Mutations in a nanobody against a putative PIN family toxin

Target, a putative toxin-antitoxin system toxin from Candidatus Gottesmanbacteria: MVVDTNVLIRALLKPDSSDGLVIRRAVEGKLDLFFSLKLITELKRTLTYKRIRKRAVTNDDVKIFLKTLLTFGNITSITEKINLCRDPDDNELLSIAVSIYKDSPVYLVTADKDLLVLKGKIEKVMIVTPQEFLRLRK

Starting nanobody, numbered sequentially rather than by an antibody scheme: QVKLEESGGGLVQAGGSLRLSCAASGRINSDYVMGWFRQTPGKERELVAAILLINGKTHYADSVKGRFTISRDNAKSTVYLQMNSLKPEDTAVYYCAAWNYAAMPHYWGPGTQVTVSS

Structure prediction before any mutation:
Amino acid sequence: MVVDTNVLIRALLKPDSSDGLVIRRAVEGKLDLFFSLKLITELKRTLTYKRIRKRAVTNDDVKIFLKTLLTFGNITSITEKINLCRDPDDNELLSIAVSIYKDSPVYLVTADKDLLVLKGKIEKVMIVTPQEFLRLRK
Amino acid sequence: QVKLEESGGGLVQAGGSLRLSCAASGRINSDYVMGWFRQTPGKERELVAAILLINGKTHYADSVKGRFTISRDNAKSTVYLQMNSLKPEDTAVYYCAAWNYAAMPHYWGPGTQVTVSS
């Protein structure tokens, strides 16, 4: 499973939201979470720049969050590149998903409309919203 | 609401061993990580060891690898830290913690002092 950076950020900030439940349901369902080093680096940078987010998250919380993803997640090398999107970050997510594909479609969980318009267009990748993922993975 | 309670700290000579326990009360979901942090005065808390409750996957800081072992007892909602070959630099307050992958809040125990004399 690949998760959009914004879903991960909202999961940290609002763990009882659909975004937080995606991570919980995936771990409970024994779905492996996959990241690239570039995606983790971008996530760290985004969390550092969020000066106007509410005061619910400390620097220690960010460190624990990132450490947890690095320790218990899977860092993936990109072996196939997708360039269907203008945003390089969206292409990174797609590229991770196709690179980890083996015998069944890879979930890509996102609320980004630029990715959602690609539903059904990439055979290896099942692009779903957080709510759709939760419905499919009861 | 989860409450964590550490036990097993104390004074030990270098080269010795201690076993820390952390009992969790309240509900802990299987997607939680439990682990141990340590802190010396004037320094930030550092992660020592962690275990993912659903699959038993572990992590260790480089400074303790091969000397410390984290384990779990799912039936008792308890994790253990076996600390062997203790060094004076292992002297710290050890905090048990519980958190999930991407969630707040993080739960912390009150901490237990470990002192390793040379």

The site was largely helical. On the target, Ile23, Val27, Leu33, Leu69 and Phe72 formed a hydrophobic patch, flanked by Arg24 and Glu28 on one side and by a helical face running through Asp61, Ile64 and Thr68 on the other. All three CDRs and some framework residues touched the target. Every structure and binding effect described here was predicted computationally, and none was measured.

The first design made I54V in CDR2, where the isoleucine lay against the target's Val27 and Glu28. The modelled interface improved. Valine kept both contacts, and the nanobody's Tyr101 gained a hydrogen bond to the backbone of target Gly73. The shorter side chain may have let the loops settle differently. This design became the current lead.

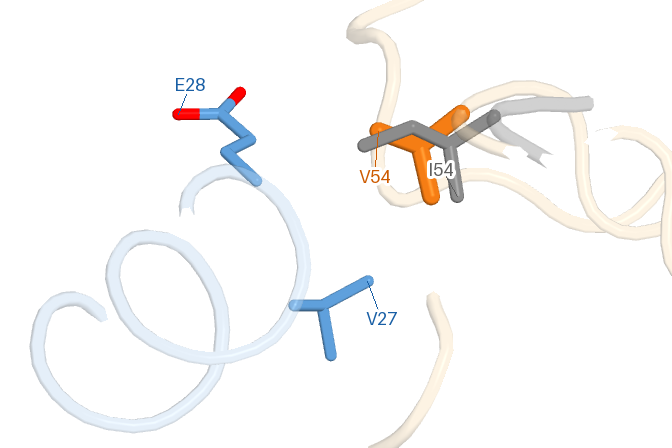
I54V beside target Val27 and Glu28, with the old side chain in gray, the new one in orange and target residues in blue. Each close-up shows one of several predicted models, with close polar atoms joined by dashes; the discussion ignores those that don't recur across predictions.

V33I added a carbon to a CDR1 valine that rested on the target's Phe72. It was predicted to be severely damaging, and no reliable binding pose emerged. Several nanobody residues crowded around that ring, so there may have been no room for more bulk.

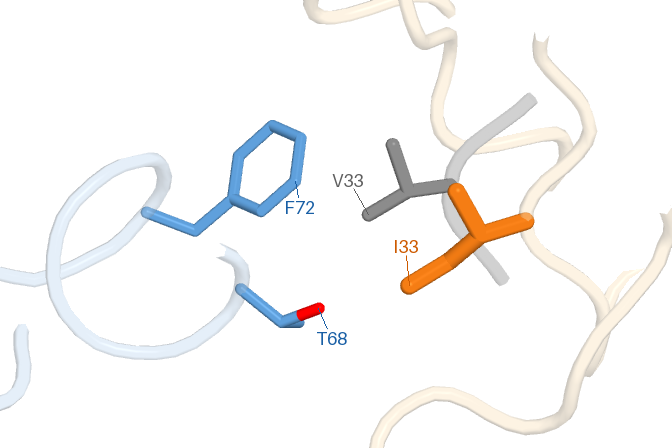
V33I with target Thr68 and Phe72.

Also in CDR1, S30F replaced a serine that hydrogen bonded to target Glu28. The mutation was predicted to be neutral and was not kept. Phenylalanine found no lasting partner, while CDR3 lost contacts with target Leu12, Pro15 and Thr68 and gained one with Ile64. The serine's hydrogen bond appeared dispensable.

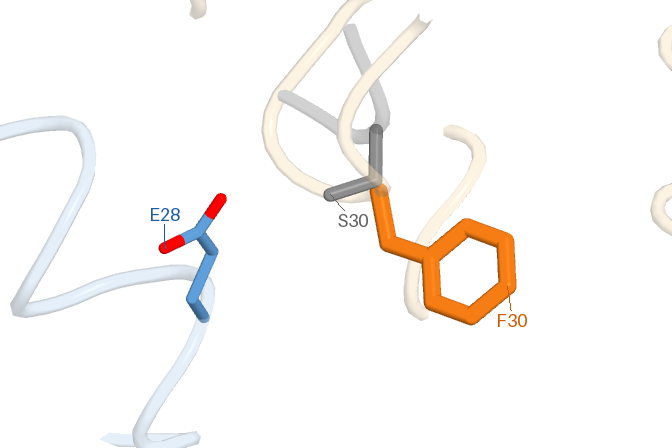
S30F near target Glu28.

D31R reversed the charge of the neighboring aspartate, which touched target Val27, formed a salt bridge with Arg24 and sat near the like charge of Glu28. The design was predicted to bind far worse and could not be placed with confidence. Any relief near Glu28 was probably outweighed by losing the salt bridge and setting one arginine against another.

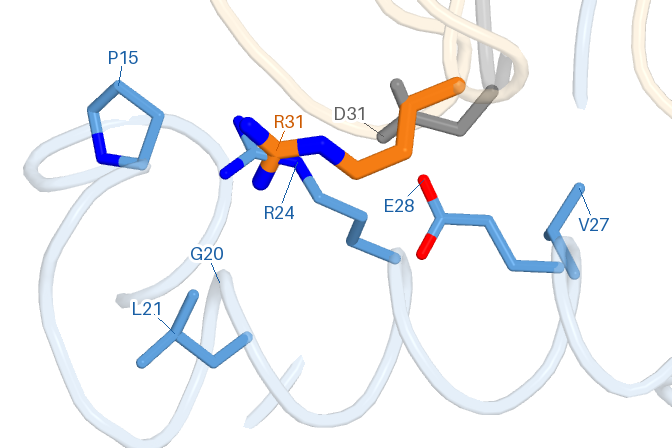
D31R overlaid on the current lead's pose, with target Arg24, Val27 and Glu28 among the residues drawn.

In CDR3, H106T exchanged a histidine that hydrogen bonded to target Asp61 and leaned on both it and Ile64. The modelled interface deteriorated, leaving the pose uncertain. Threonine can also hydrogen bond, but was probably too short to span those two residues.

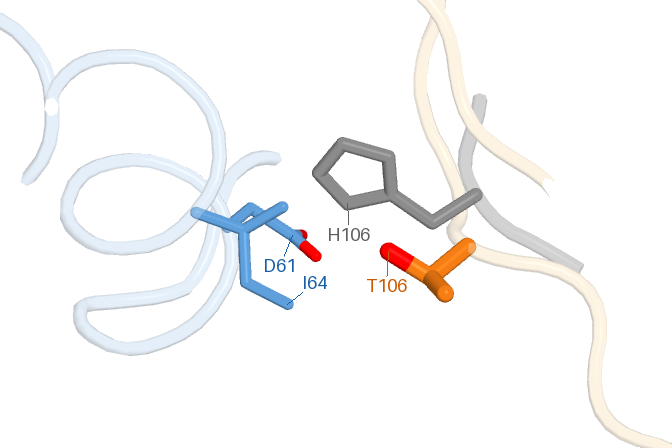
H106T with target Asp61 and Ile64.

S30R put a positive charge in place of the serine bonded to target Glu28. It was predicted to destabilize the complex greatly, and no dependable pose was found. The contacts offered no explanation, since arginine would seem to suit a nearby glutamate.

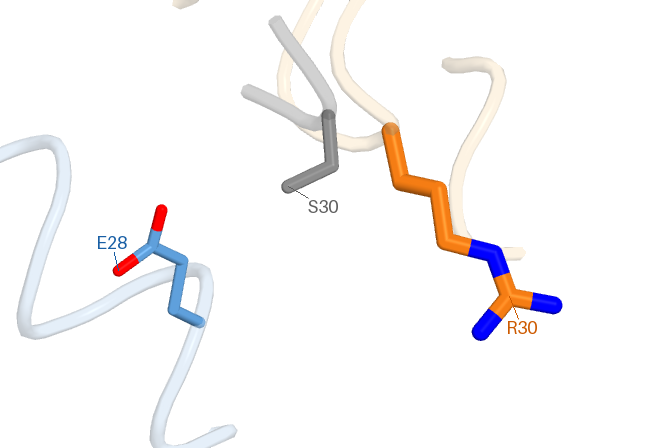
S30R near target Glu28.

W99F changed a CDR3 tryptophan that lay on target Ile64 and Thr68 and hydrogen bonded to the latter. This was predicted to be deleterious. Phenylalanine still touched both residues, but its ring has no hydrogen bond donor, and the nanobody's Tyr101 also lost its bond to target Gly73. The indole NH probably helped to position the loop.

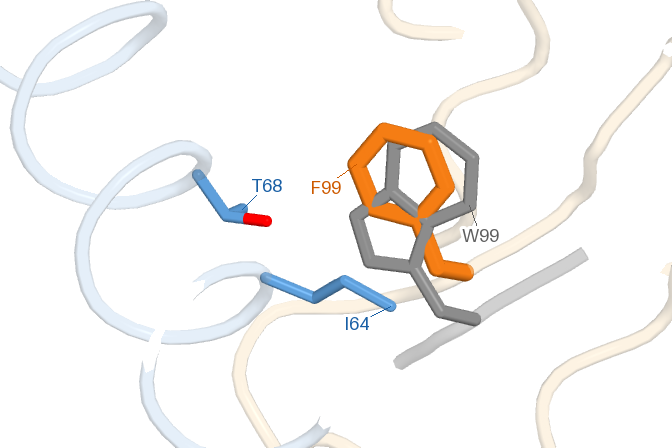
W99F against target Ile64 and Thr68.

K57N shortened a CDR2 lysine that ran alongside target Phe72. The modelled interface deteriorated sharply, with no convincing pose. Lysine's long hydrocarbon stem can cover an aromatic ring, which a short, polar asparagine would likely do poorly.

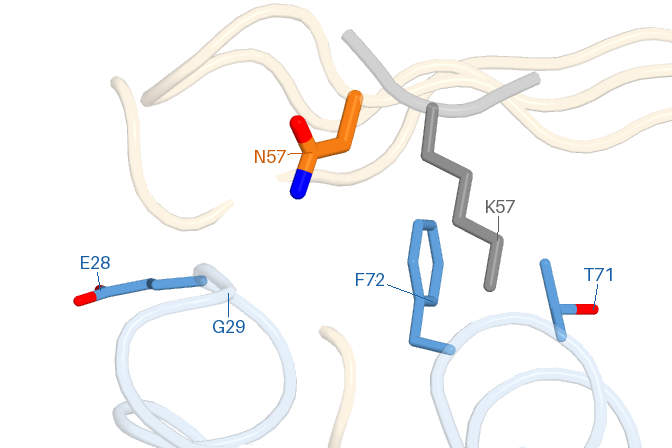
K57N with target Phe72 and nearby Glu28, Gly29 and Thr71.

Y101N replaced the CDR3 tyrosine that sat among target Val27, Leu33, Thr68, Leu69 and Phe72 and hydrogen bonded to the backbone of Phe72 and Gly73. The design was predicted to bind much worse, and its position was unresolved. Asparagine presumably could neither fill the hydrophobic pocket nor reach the backbone beyond it.

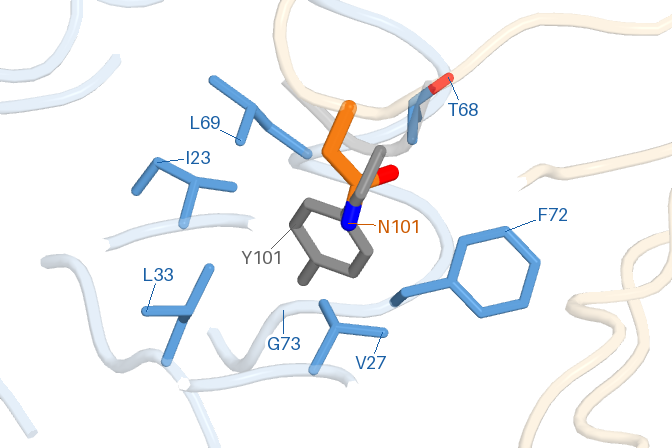
Y101N among target Ile23, Val27, Leu33, Thr68, Leu69, Phe72 and Gly73.

Y101D put an acid in place of the same pocket-filling tyrosine. It was predicted to be highly deleterious and likewise yielded no trustworthy pose. Aspartate shares asparagine's short reach, and burying its charge among nonpolar side chains would probably add a further cost.

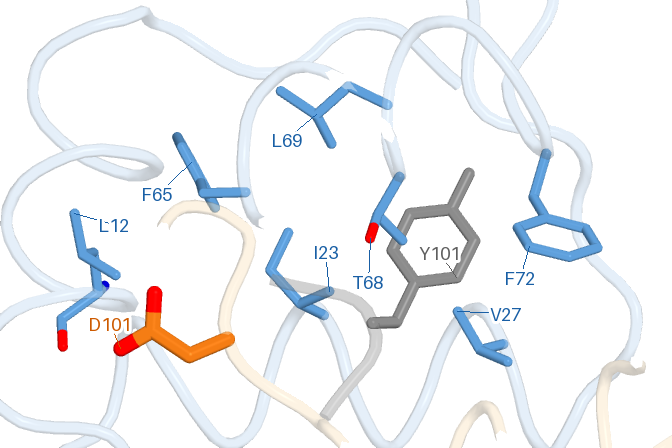
Y101D overlaid on the current lead's pose, with target Ile23, Val27, Leu69 and Phe72 among the residues drawn.

M104R altered a CDR3 methionine that touched target Leu12 and Asp61. The mutation was predicted to be beneficial. Arginine stayed against Asp61 but left Leu12, while the nanobody's Ala102 lost a backbone hydrogen bond to Leu12 and its Ala103 left target Pro15. A positive charge near Asp61 plausibly outweighed these losses, although no salt bridge was seen at this stage. The design became the current lead, carrying I54V and M104R.

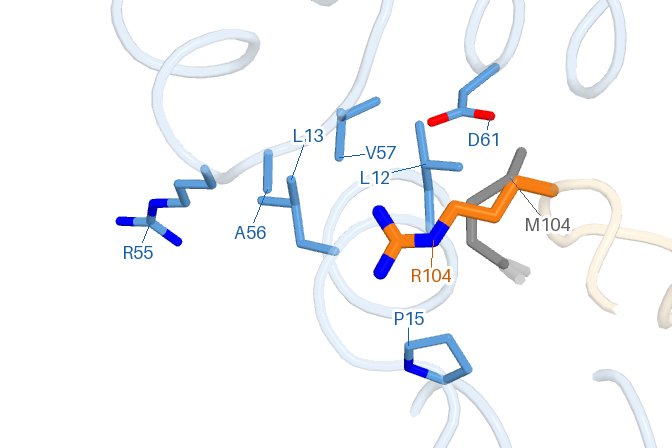
M104R with target Leu12, Leu13, Pro15 and Asp61 among the surrounding residues.

A102I enlarged a CDR3 alanine that only grazed target Phe65. It was predicted to stabilize the complex substantially. Isoleucine reached target Ala11, Pro15, Gly20, Ile23, Arg24 and Phe65, apparently filling a mostly nonpolar hollow that alanine had left empty. The nanobody's Val54 also gained contact with Glu28, Arg104 with Leu12, and His106 a hydrogen bond to Asp61. A102I joined the current lead.

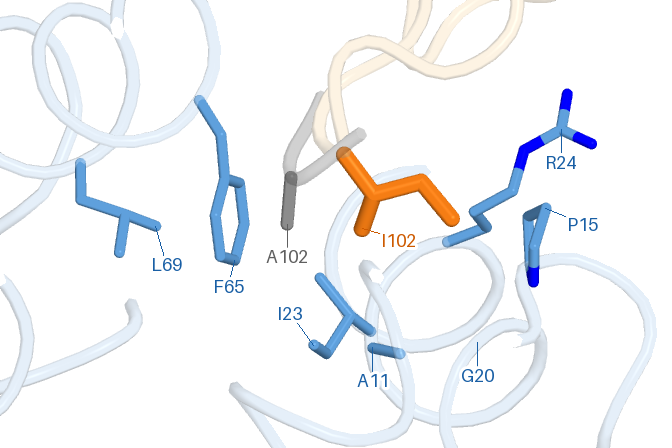
A102I among target Ala11, Pro15, Gly20, Ile23, Arg24, Phe65 and Leu69.

S30R was tried again on this new background, where the serine only brushed target Glu28. This time it was predicted to be tolerated, without a gain, and was not adopted. Arginine merely skimmed the target's Glu28 and Lys30, while the nanobody's His106 picked up target Asp60. Better anchoring by CDR3 may have made the complex more forgiving, so the earlier result need not reflect a fixed dislike of arginine here.

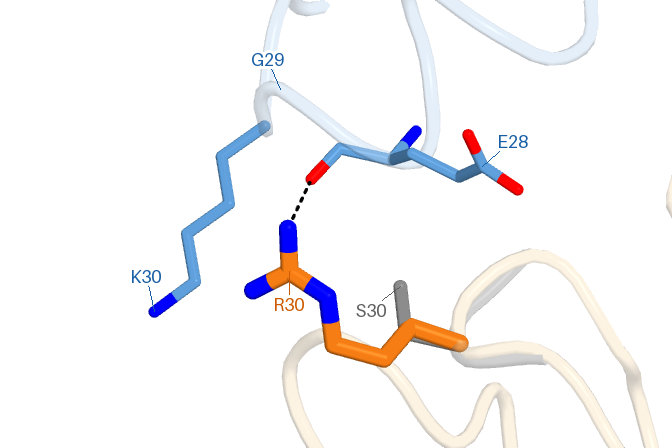
S30R near target Glu28, Gly29 and Lys30.

D31M removed the charge from the aspartate that paired with target Arg24 and lay against Val27 and Glu28. The design was predicted to bind far worse. Methionine touched all the same residues but could not form the salt bridge. The nanobody's Val54 also lost target Glu28 and Lys30, and its Tyr101 lost Leu69, though framework Phe37 gained Ile64. Together with D31R, this suggested that the negative charge mattered more than packing alone.

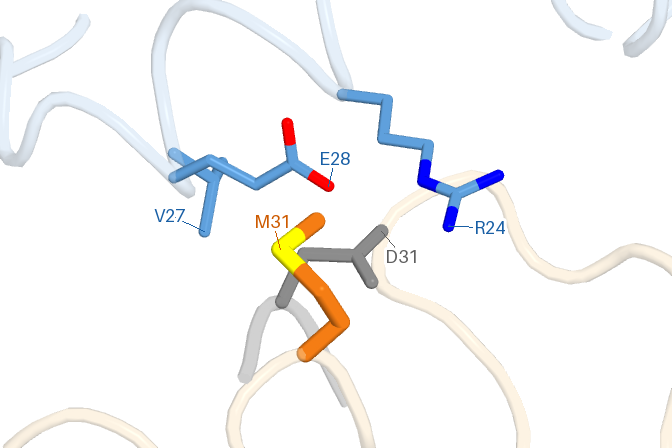
D31M with target Arg24, Val27 and Glu28.

A103D introduced an acid at a CDR3 alanine nestled against target Ile64 and Phe65. It was predicted to be very damaging. Aspartate left both residues for target Pro15, and the adjacent Arg104 lost its hold on target Leu12, Pro15 and the backbone of Leu13. A charge on this nonpolar surface, not far from the target's Asp61, probably displaced the loop.

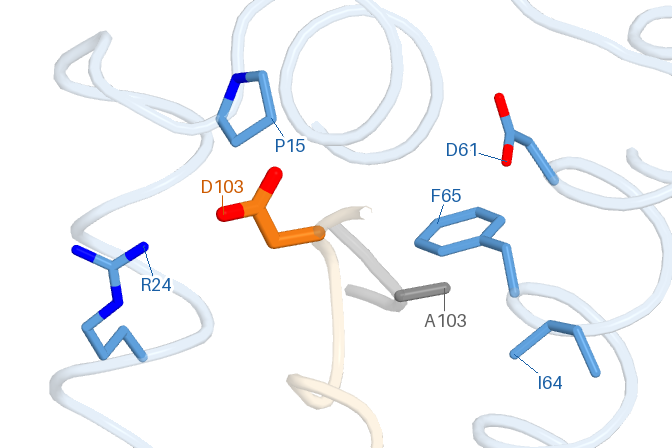
A103D with target Pro15, Arg24, Asp61, Ile64 and Phe65.

A103G instead removed the methyl group that met target Ile64 and Phe65. The modelled interface was about as good as before, and alanine was retained. Glycine made only glancing contact with target Asp61 and Ile64. The nanobody's Ile102 gained Leu12 and its Arg104 gained Val57, while Tyr101 lost its hydrogen bond to Phe72. The methyl thus seemed to contribute little, pointing to aspartate's charge or bulk as the earlier problem.

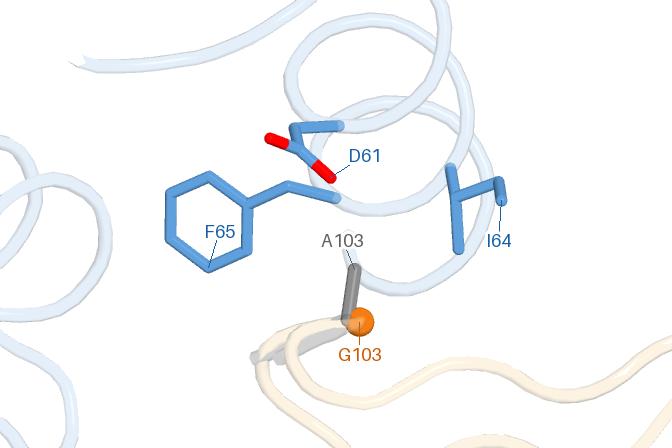
A103G with target Asp61, Ile64 and Phe65.

The best design overall combined I54V, A102I and M104R. It was predicted to bind far better than the starting nanobody, with a confidently modelled interface.

Final nanobody: QVKLEESGGGLVQAGGSLRLSCAASGRINSDYVMGWFRQTPGKERELVAAILLVNGKTHYADSVKGRFTISRDNAKSTVYLQMNSLKPEDTAVYYCAAWNYIARPHYWGPGTQVTVSS

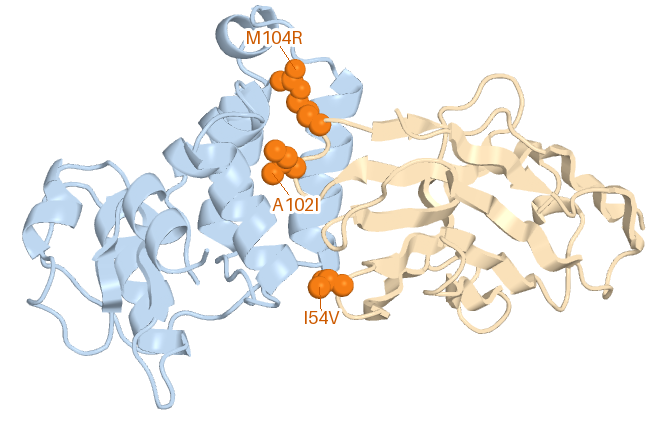
The final complex, with the target in pale blue, the nanobody in pale orange and the side chains that differ from the start as orange spheres.

The predictions favored a binder that filled the target's neighboring hydrophobic pockets from CDR3. Tyr101 occupied the one by Val27, Leu69 and Phe72 while bonding to the backbone, and Ile102 filled the one between Pro15, Ile23 and Phe65. Around this core, they favored polar groups matched to specific target partners: Asp31 for Arg24, the Trp99 indole for Thr68, and His106 and Arg104 for Asp61. In the final model, Arg104 formed a salt bridge with Asp61 and bonded to the backbone of Leu12 and Leu13. Target Phe72 was best flanked by the compact Val33 and the long Lys57, and valine was preferred to isoleucine at binder position 54. Position 103 suited a small, uncharged residue, while neither larger side chain at position 30 brought a gain. The predictions argued against small polar residues at 101, an acid at 103, loss of the acid at 31, added bulk at 33, and the shorter side chains tried at 57, 99 and 106.